Engineer: A lone tyrosine sits in a loop among the leucine-rich strands and helices of this site. The target is a LysR family transcriptional regulator from Parasutterella sp., possibly just one domain of it.

Target sequence: MNLLSLSLLEAIVRTGSYSGAAKEKNFSVAKVSFHINNLQDELNLILFEKVGRQMRLTKDGEKVLEEARKILEATEKISSMKGGSPRLTGNLGIAVNETLLQYRLVNVINNFRQMAPDVTIKVELGTAYSIKDMVLRSEVDLAGSFNMGSYESPLTALPLCSEELDCLVRRG

Starting minibinder, 67 residues: PIILNQEEVDKYPPNYLFIYFKSDDKSPRKKAFRYLMNKEKAIEFGLIKEGEEFPMELDEEAKELLQ

Analyst: All structures here are computed, and every effect reflects a model's interface score rather than a measurement. The start, our first template, has no reliable placement on the target.

Engineer: The first design combines binder edits Q6E and D10E in helix 1, K22E in the strand and F33I in helix 2.

Analyst: None of the old residues has a known partner. The set is a predicted loss and still finds no settled position, so contacts cannot explain it.

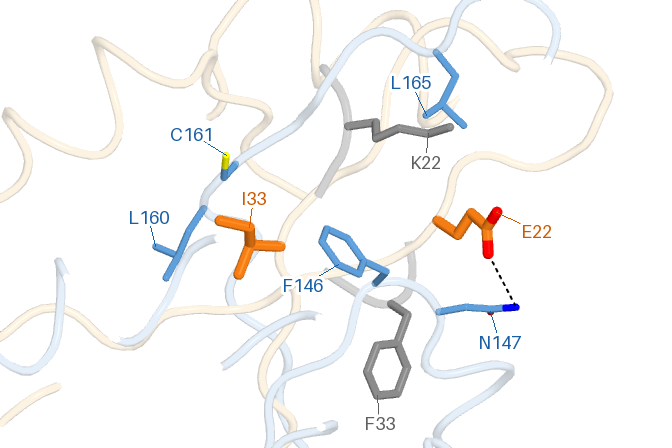
F33I and K22E near target F146, L160 and C161, with the old binder overlaid on the new pose, old side chains gray, new ones orange and target residues blue. Only one of the repeated predictions is pictured each time, with dashes for its possible hydrogen bonds; some don't hold up in repeat predictions, and the text doesn't count them.

Engineer: What about L47Y, at a loop leucine with no defined contacts?

Analyst: It is predicted to be harmless. The tyrosine rests against target M115, but the score barely moves and the template stays.

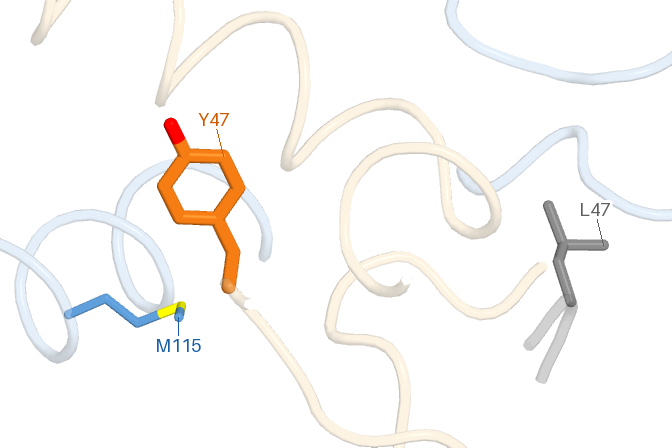
L47Y beside target M115, with the old binder overlaid on the new pose.

Engineer: And K22V, replacing the unplaced strand lysine?

Analyst: That design is inferior by the score. Valine generally suits strands, but the binding mode stays uncertain and offers no explanation.

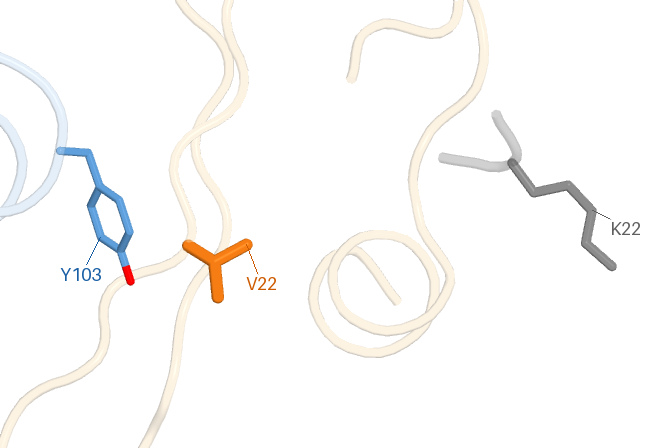
K22V near target Y103, with the old binder overlaid on the new pose.

Engineer: Next come I3G and P14G in loops, Y16W in the strand and F33I again, all without established partners.

Analyst: A predicted gain, and this becomes the template. The binder now has a defined pose. W16 lies against target P159, C161 and S162, and I33 against target L92 and F112. G3 grazes target T156 to L158, and G14 brushes target F146. Nonpolar packing plausibly helps, but no single edit can take the credit.

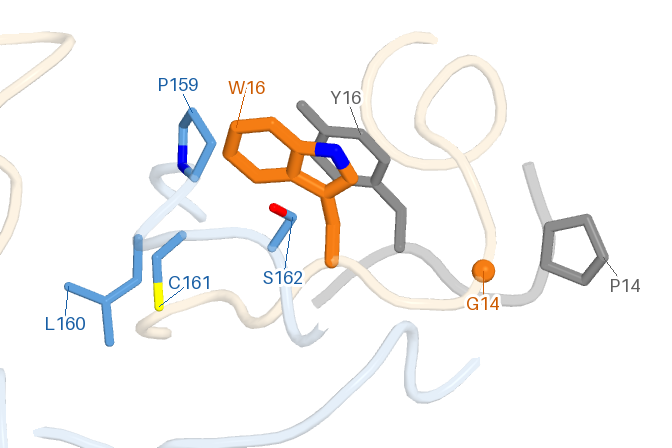
Y16W and P14G with target P159, L160, C161 and S162.

Engineer: What does Q6L do? The glutamine hydrogen-bonds to target N147 and the backbone of target S150, and touches that loop tyrosine, Y151.

Analyst: It is predicted to be harmful, and the pose becomes uncertain. Leucine cannot make side-chain hydrogen bonds, which probably help secure helix 1.

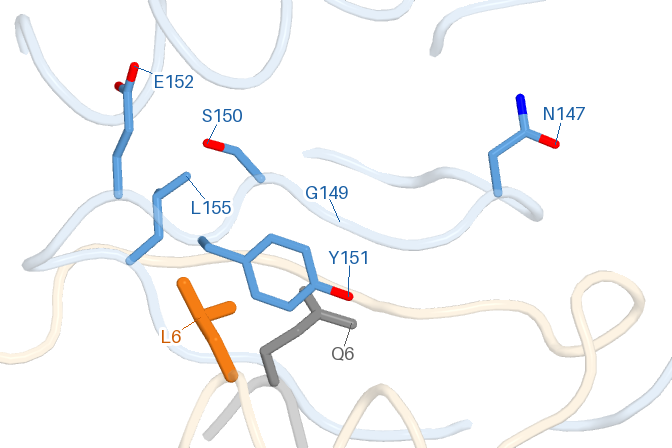
Q6L with target N147, S150 and Y151.

Engineer: Now L4S, F21M, E57P and L65F together?

Analyst: Binder L4 touches target A157 and P159, while F21 pairs its backbone with target T156 and covers target T156 to L158. E57 and L65 have no lasting partners. The predicted loss is large, with no dependable pose left. Trimming both hydrophobic contacts may be responsible, though the edits cannot be separated.

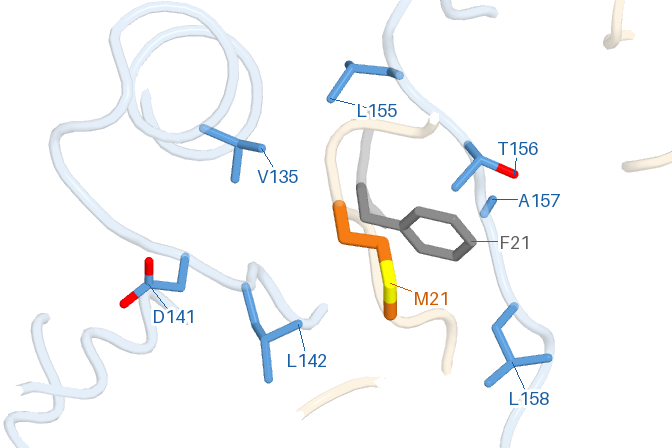
F21M with target L142, T156, A157 and L158.

Engineer: How about I2V, I19Q, L58I and E61Q?

Analyst: Binder I2 touches target L158, I19 pairs with that residue's backbone and leans on target L158 and L160, and L58 meets target L88. E61 has no consistent contact. This design is far inferior by the score and loses its placement. A polar glutamine among leucines is one suspect, but it is not isolated.

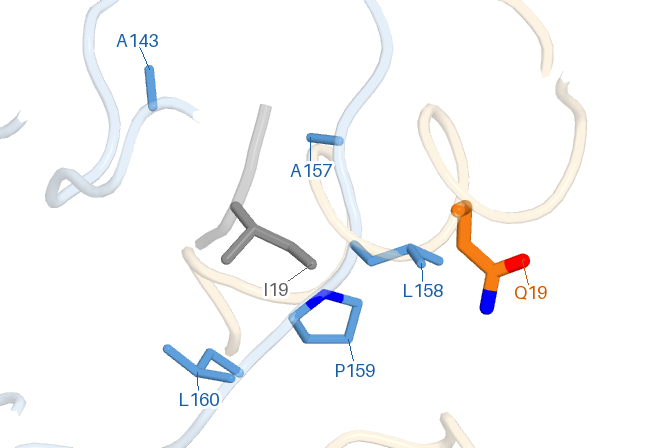
I19Q with target L158, P159 and L160, the variant overlaid on the earlier pose.

Engineer: Then K41I, in helix 2, where the lysine touches target P159?

Analyst: It is predicted to be helpful and joins the template. The pose shifts, and I41 nestles against target L105, V108 and L160, a greasy patch that likely suits isoleucine better than a charge. Binder W16 gains target L160, while L4 and N5 give up backbone hydrogen bonds to target Y151.

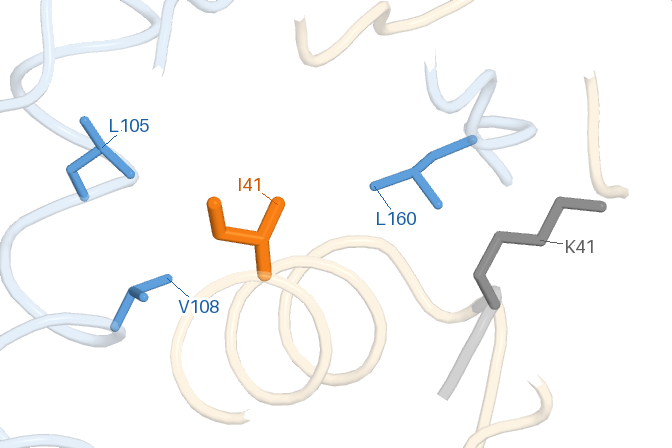
K41I with target L105, V108 and L160, the old binder overlaid on the new pose.

Engineer: F18Y adds a hydroxyl to a strand residue that touches target N147, M148 and P159 and pairs with the backbone of target S145.

Analyst: The prediction is essentially unchanged, so F18 stays. Tyrosine keeps everything except target N147. Its hydroxyl finds no partner, so the shared ring probably does the work.

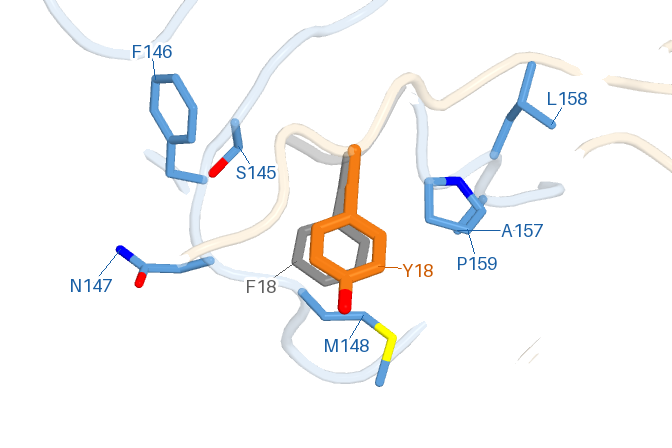
F18Y with target S145, N147, M148 and P159.

Engineer: What of M37H? This helix 2 methionine sits among target L92, I94, F112 and L142.

Analyst: A predicted loss. The pose moves, and histidine touches only target L158. A rigid, polar ring seems a poor fit where a flexible, nonpolar chain was.

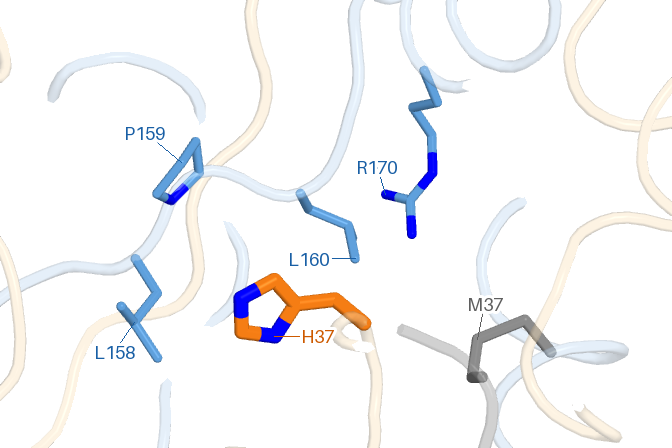
M37H with target L158 and L160, the old binder overlaid on the new pose.

Engineer: And M37Q, starting from the same methionine contacts?

Analyst: Here the predicted loss is large. Glutamine reaches only target V108. It resembles methionine in length and flexibility, so both results suggest this pocket rejects polarity. M37 remains.

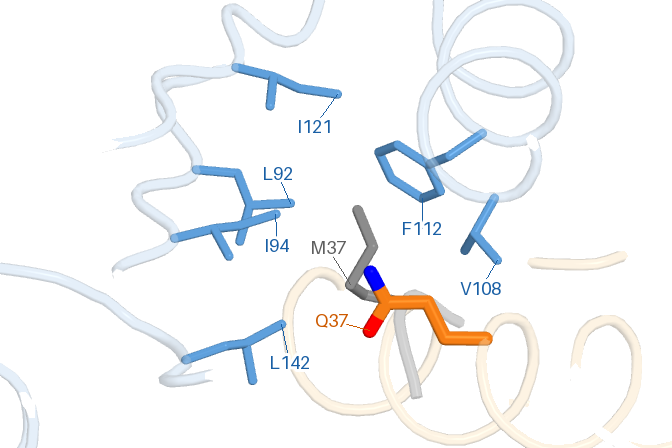
M37Q with target L92, I94, V108, F112 and L142.

Engineer: S27R changes a loop serine that hydrogen-bonds to target E73.

Analyst: By the score, it is inferior. Arginine only skims target E76, the bond to E73 disappears and the pose shifts. Despite the attractive charge, it may be too long for a spot that serine fits.

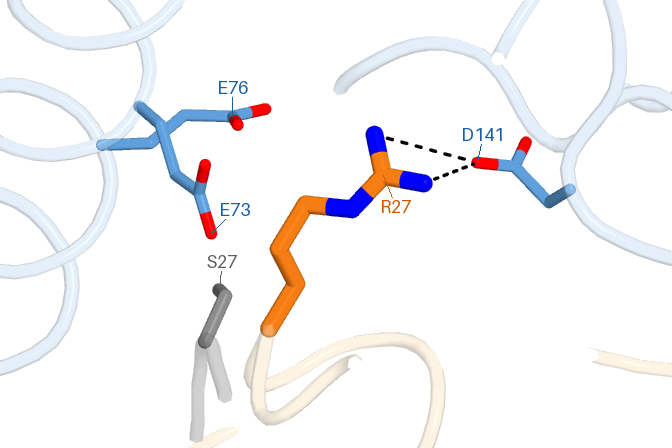
S27R with target E73 and E76.

Engineer: How does I19P fare? In this template, the isoleucine touches target L142 and pairs with the backbone of target L158.

Analyst: It is predicted to be harmful. Proline keeps a backbone bond to target L158 and touches target L158 and L160, but loses L142. Its missing amide hydrogen and constrained backbone probably also suit the strand poorly.

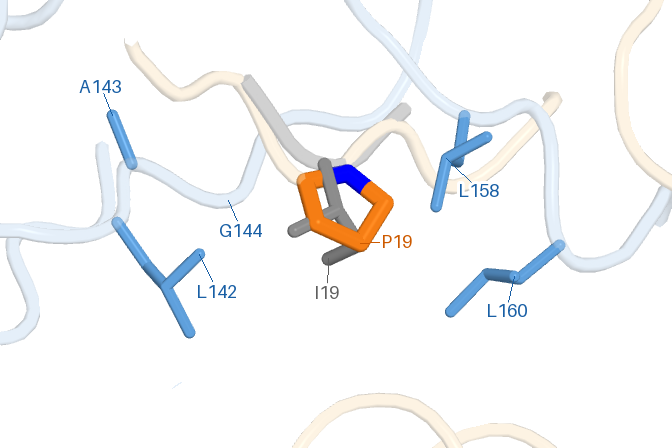
I19P with target L142, L158 and L160.

Engineer: Next is K22R. The lysine now touches target V135, L136 and P154, and hydrogen-bonds to target S138 and the backbone of L136.

Analyst: This design is superior by the score and becomes the template. Arginine keeps only the bond to target L136, so its own contacts do not explain the result. Elsewhere, binder N15 gains backbone pairing with target E163 and Y20 bonds to the backbone of target M148, while R29 loses its salt bridge to target E73. The benefit may be indirect.

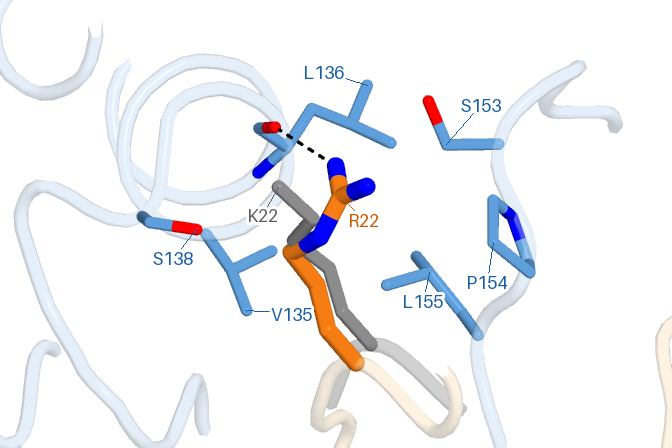
K22R with target V135, L136, S138 and P154.

Engineer: And I2L, where the loop isoleucine touches target L158?

Analyst: Harmless, by the prediction, and not carried forward. Leucine makes the same contact, suggesting that either branching pattern will do.

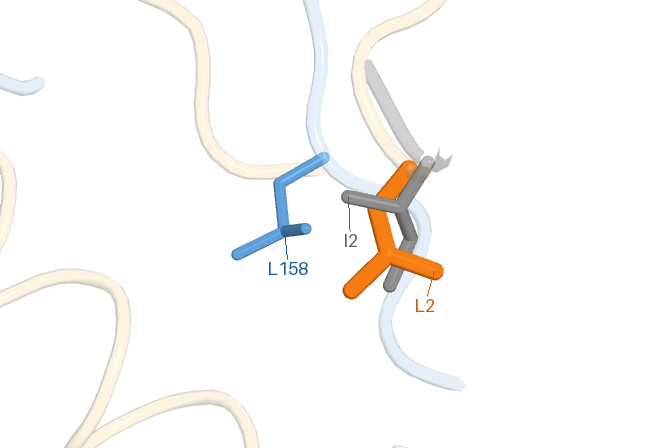
I2L with target L158.

Engineer: What about F21N, P28K, L47W and Q67Y together?

Analyst: Binder F21 contacts target L142 and T156, P28 grazes target E73, and L47 lies against target L158 and L160. Q67 has no regular partner. The combination brings a large predicted loss and no trustworthy pose. Losing the ring at 21 or crowding position 47 could be the cause, but neither is tested alone.

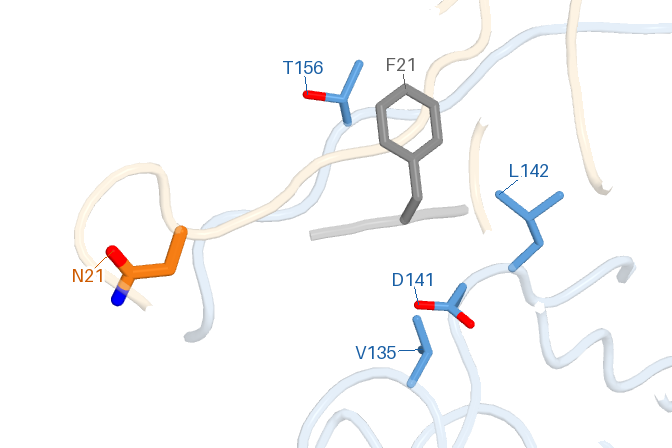
F21N with target L142 and T156, the variant overlaid on the earlier pose.

Engineer: Then N38L, at a helix 2 asparagine touching target L158?

Analyst: There is no clear predicted change, and the template stands. Leucine meets target L142 instead, while binder Y20 loses target M148 and F45 loses target L101. These changes may cancel out.

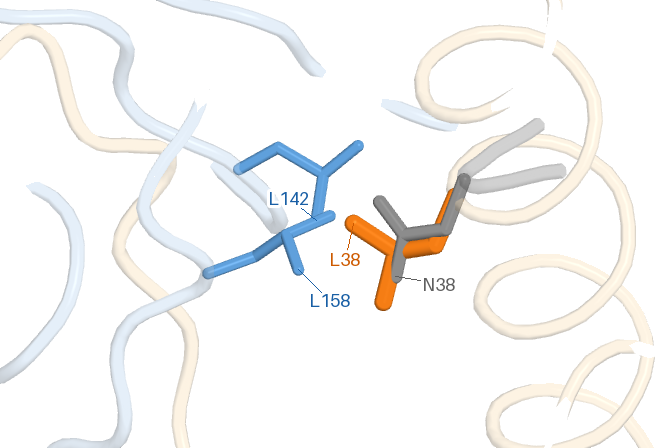
N38L with target L142 and L158.

Engineer: Which design is best overall?

Analyst: The one carrying I3G, P14G, Y16W, K22R, F33I and K41I. It is far superior to the start by the score, with a confidently predicted interface.

Its sequence: PIGLNQEEVDKYPGNWLFIYFRSDDKSPRKKAIRYLMNKEIAIEFGLIKEGEEFPMELDEEAKELLQ

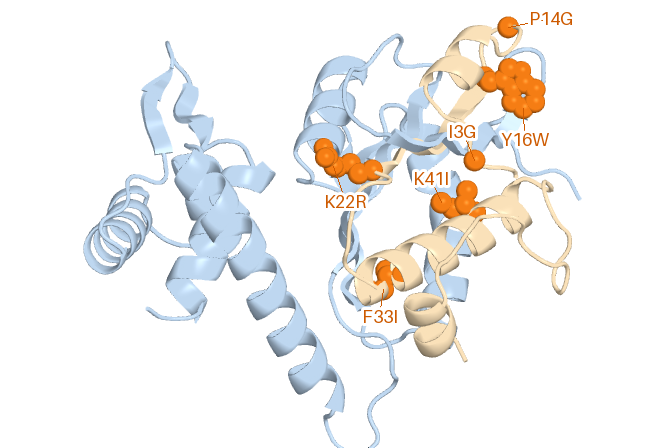
The final complex, with the target pale blue, the binder pale orange and side chains that differ from the start as orange spheres.

Engineer: So what does this target want from a binder?

Analyst: The predictions favor a strand that pairs with the target's backbone on both sides, along A143 and S145 and along T156 to C161. Binder W16, L17, F18, I19, Y20 and F21 supply its large, mostly nonpolar side chains, with phenylalanine or tyrosine acceptable at 18.

They also favor a hydrophobic face on helix 2, with binder I33 near target L92, M37 among target L92, I94, F112 and L142, and I41 against target L105, V108 and L160. The clearest support is for methionine at 37 and isoleucine at 41. Around this core, binder Q6 and a small hydrogen-bonding S27 are worth keeping, and arginine is preferred to lysine at 22. In the final model, binder K30 and E44 form salt bridges with target D141 and R104. Positions 2 and 38 tolerate leucine.

The predictions disfavor polar residues at 37, lysine at 41, proline at 19, leucine at 6 and arginine at 27. Replacing F21 also looks risky, though that evidence comes only from combined edits.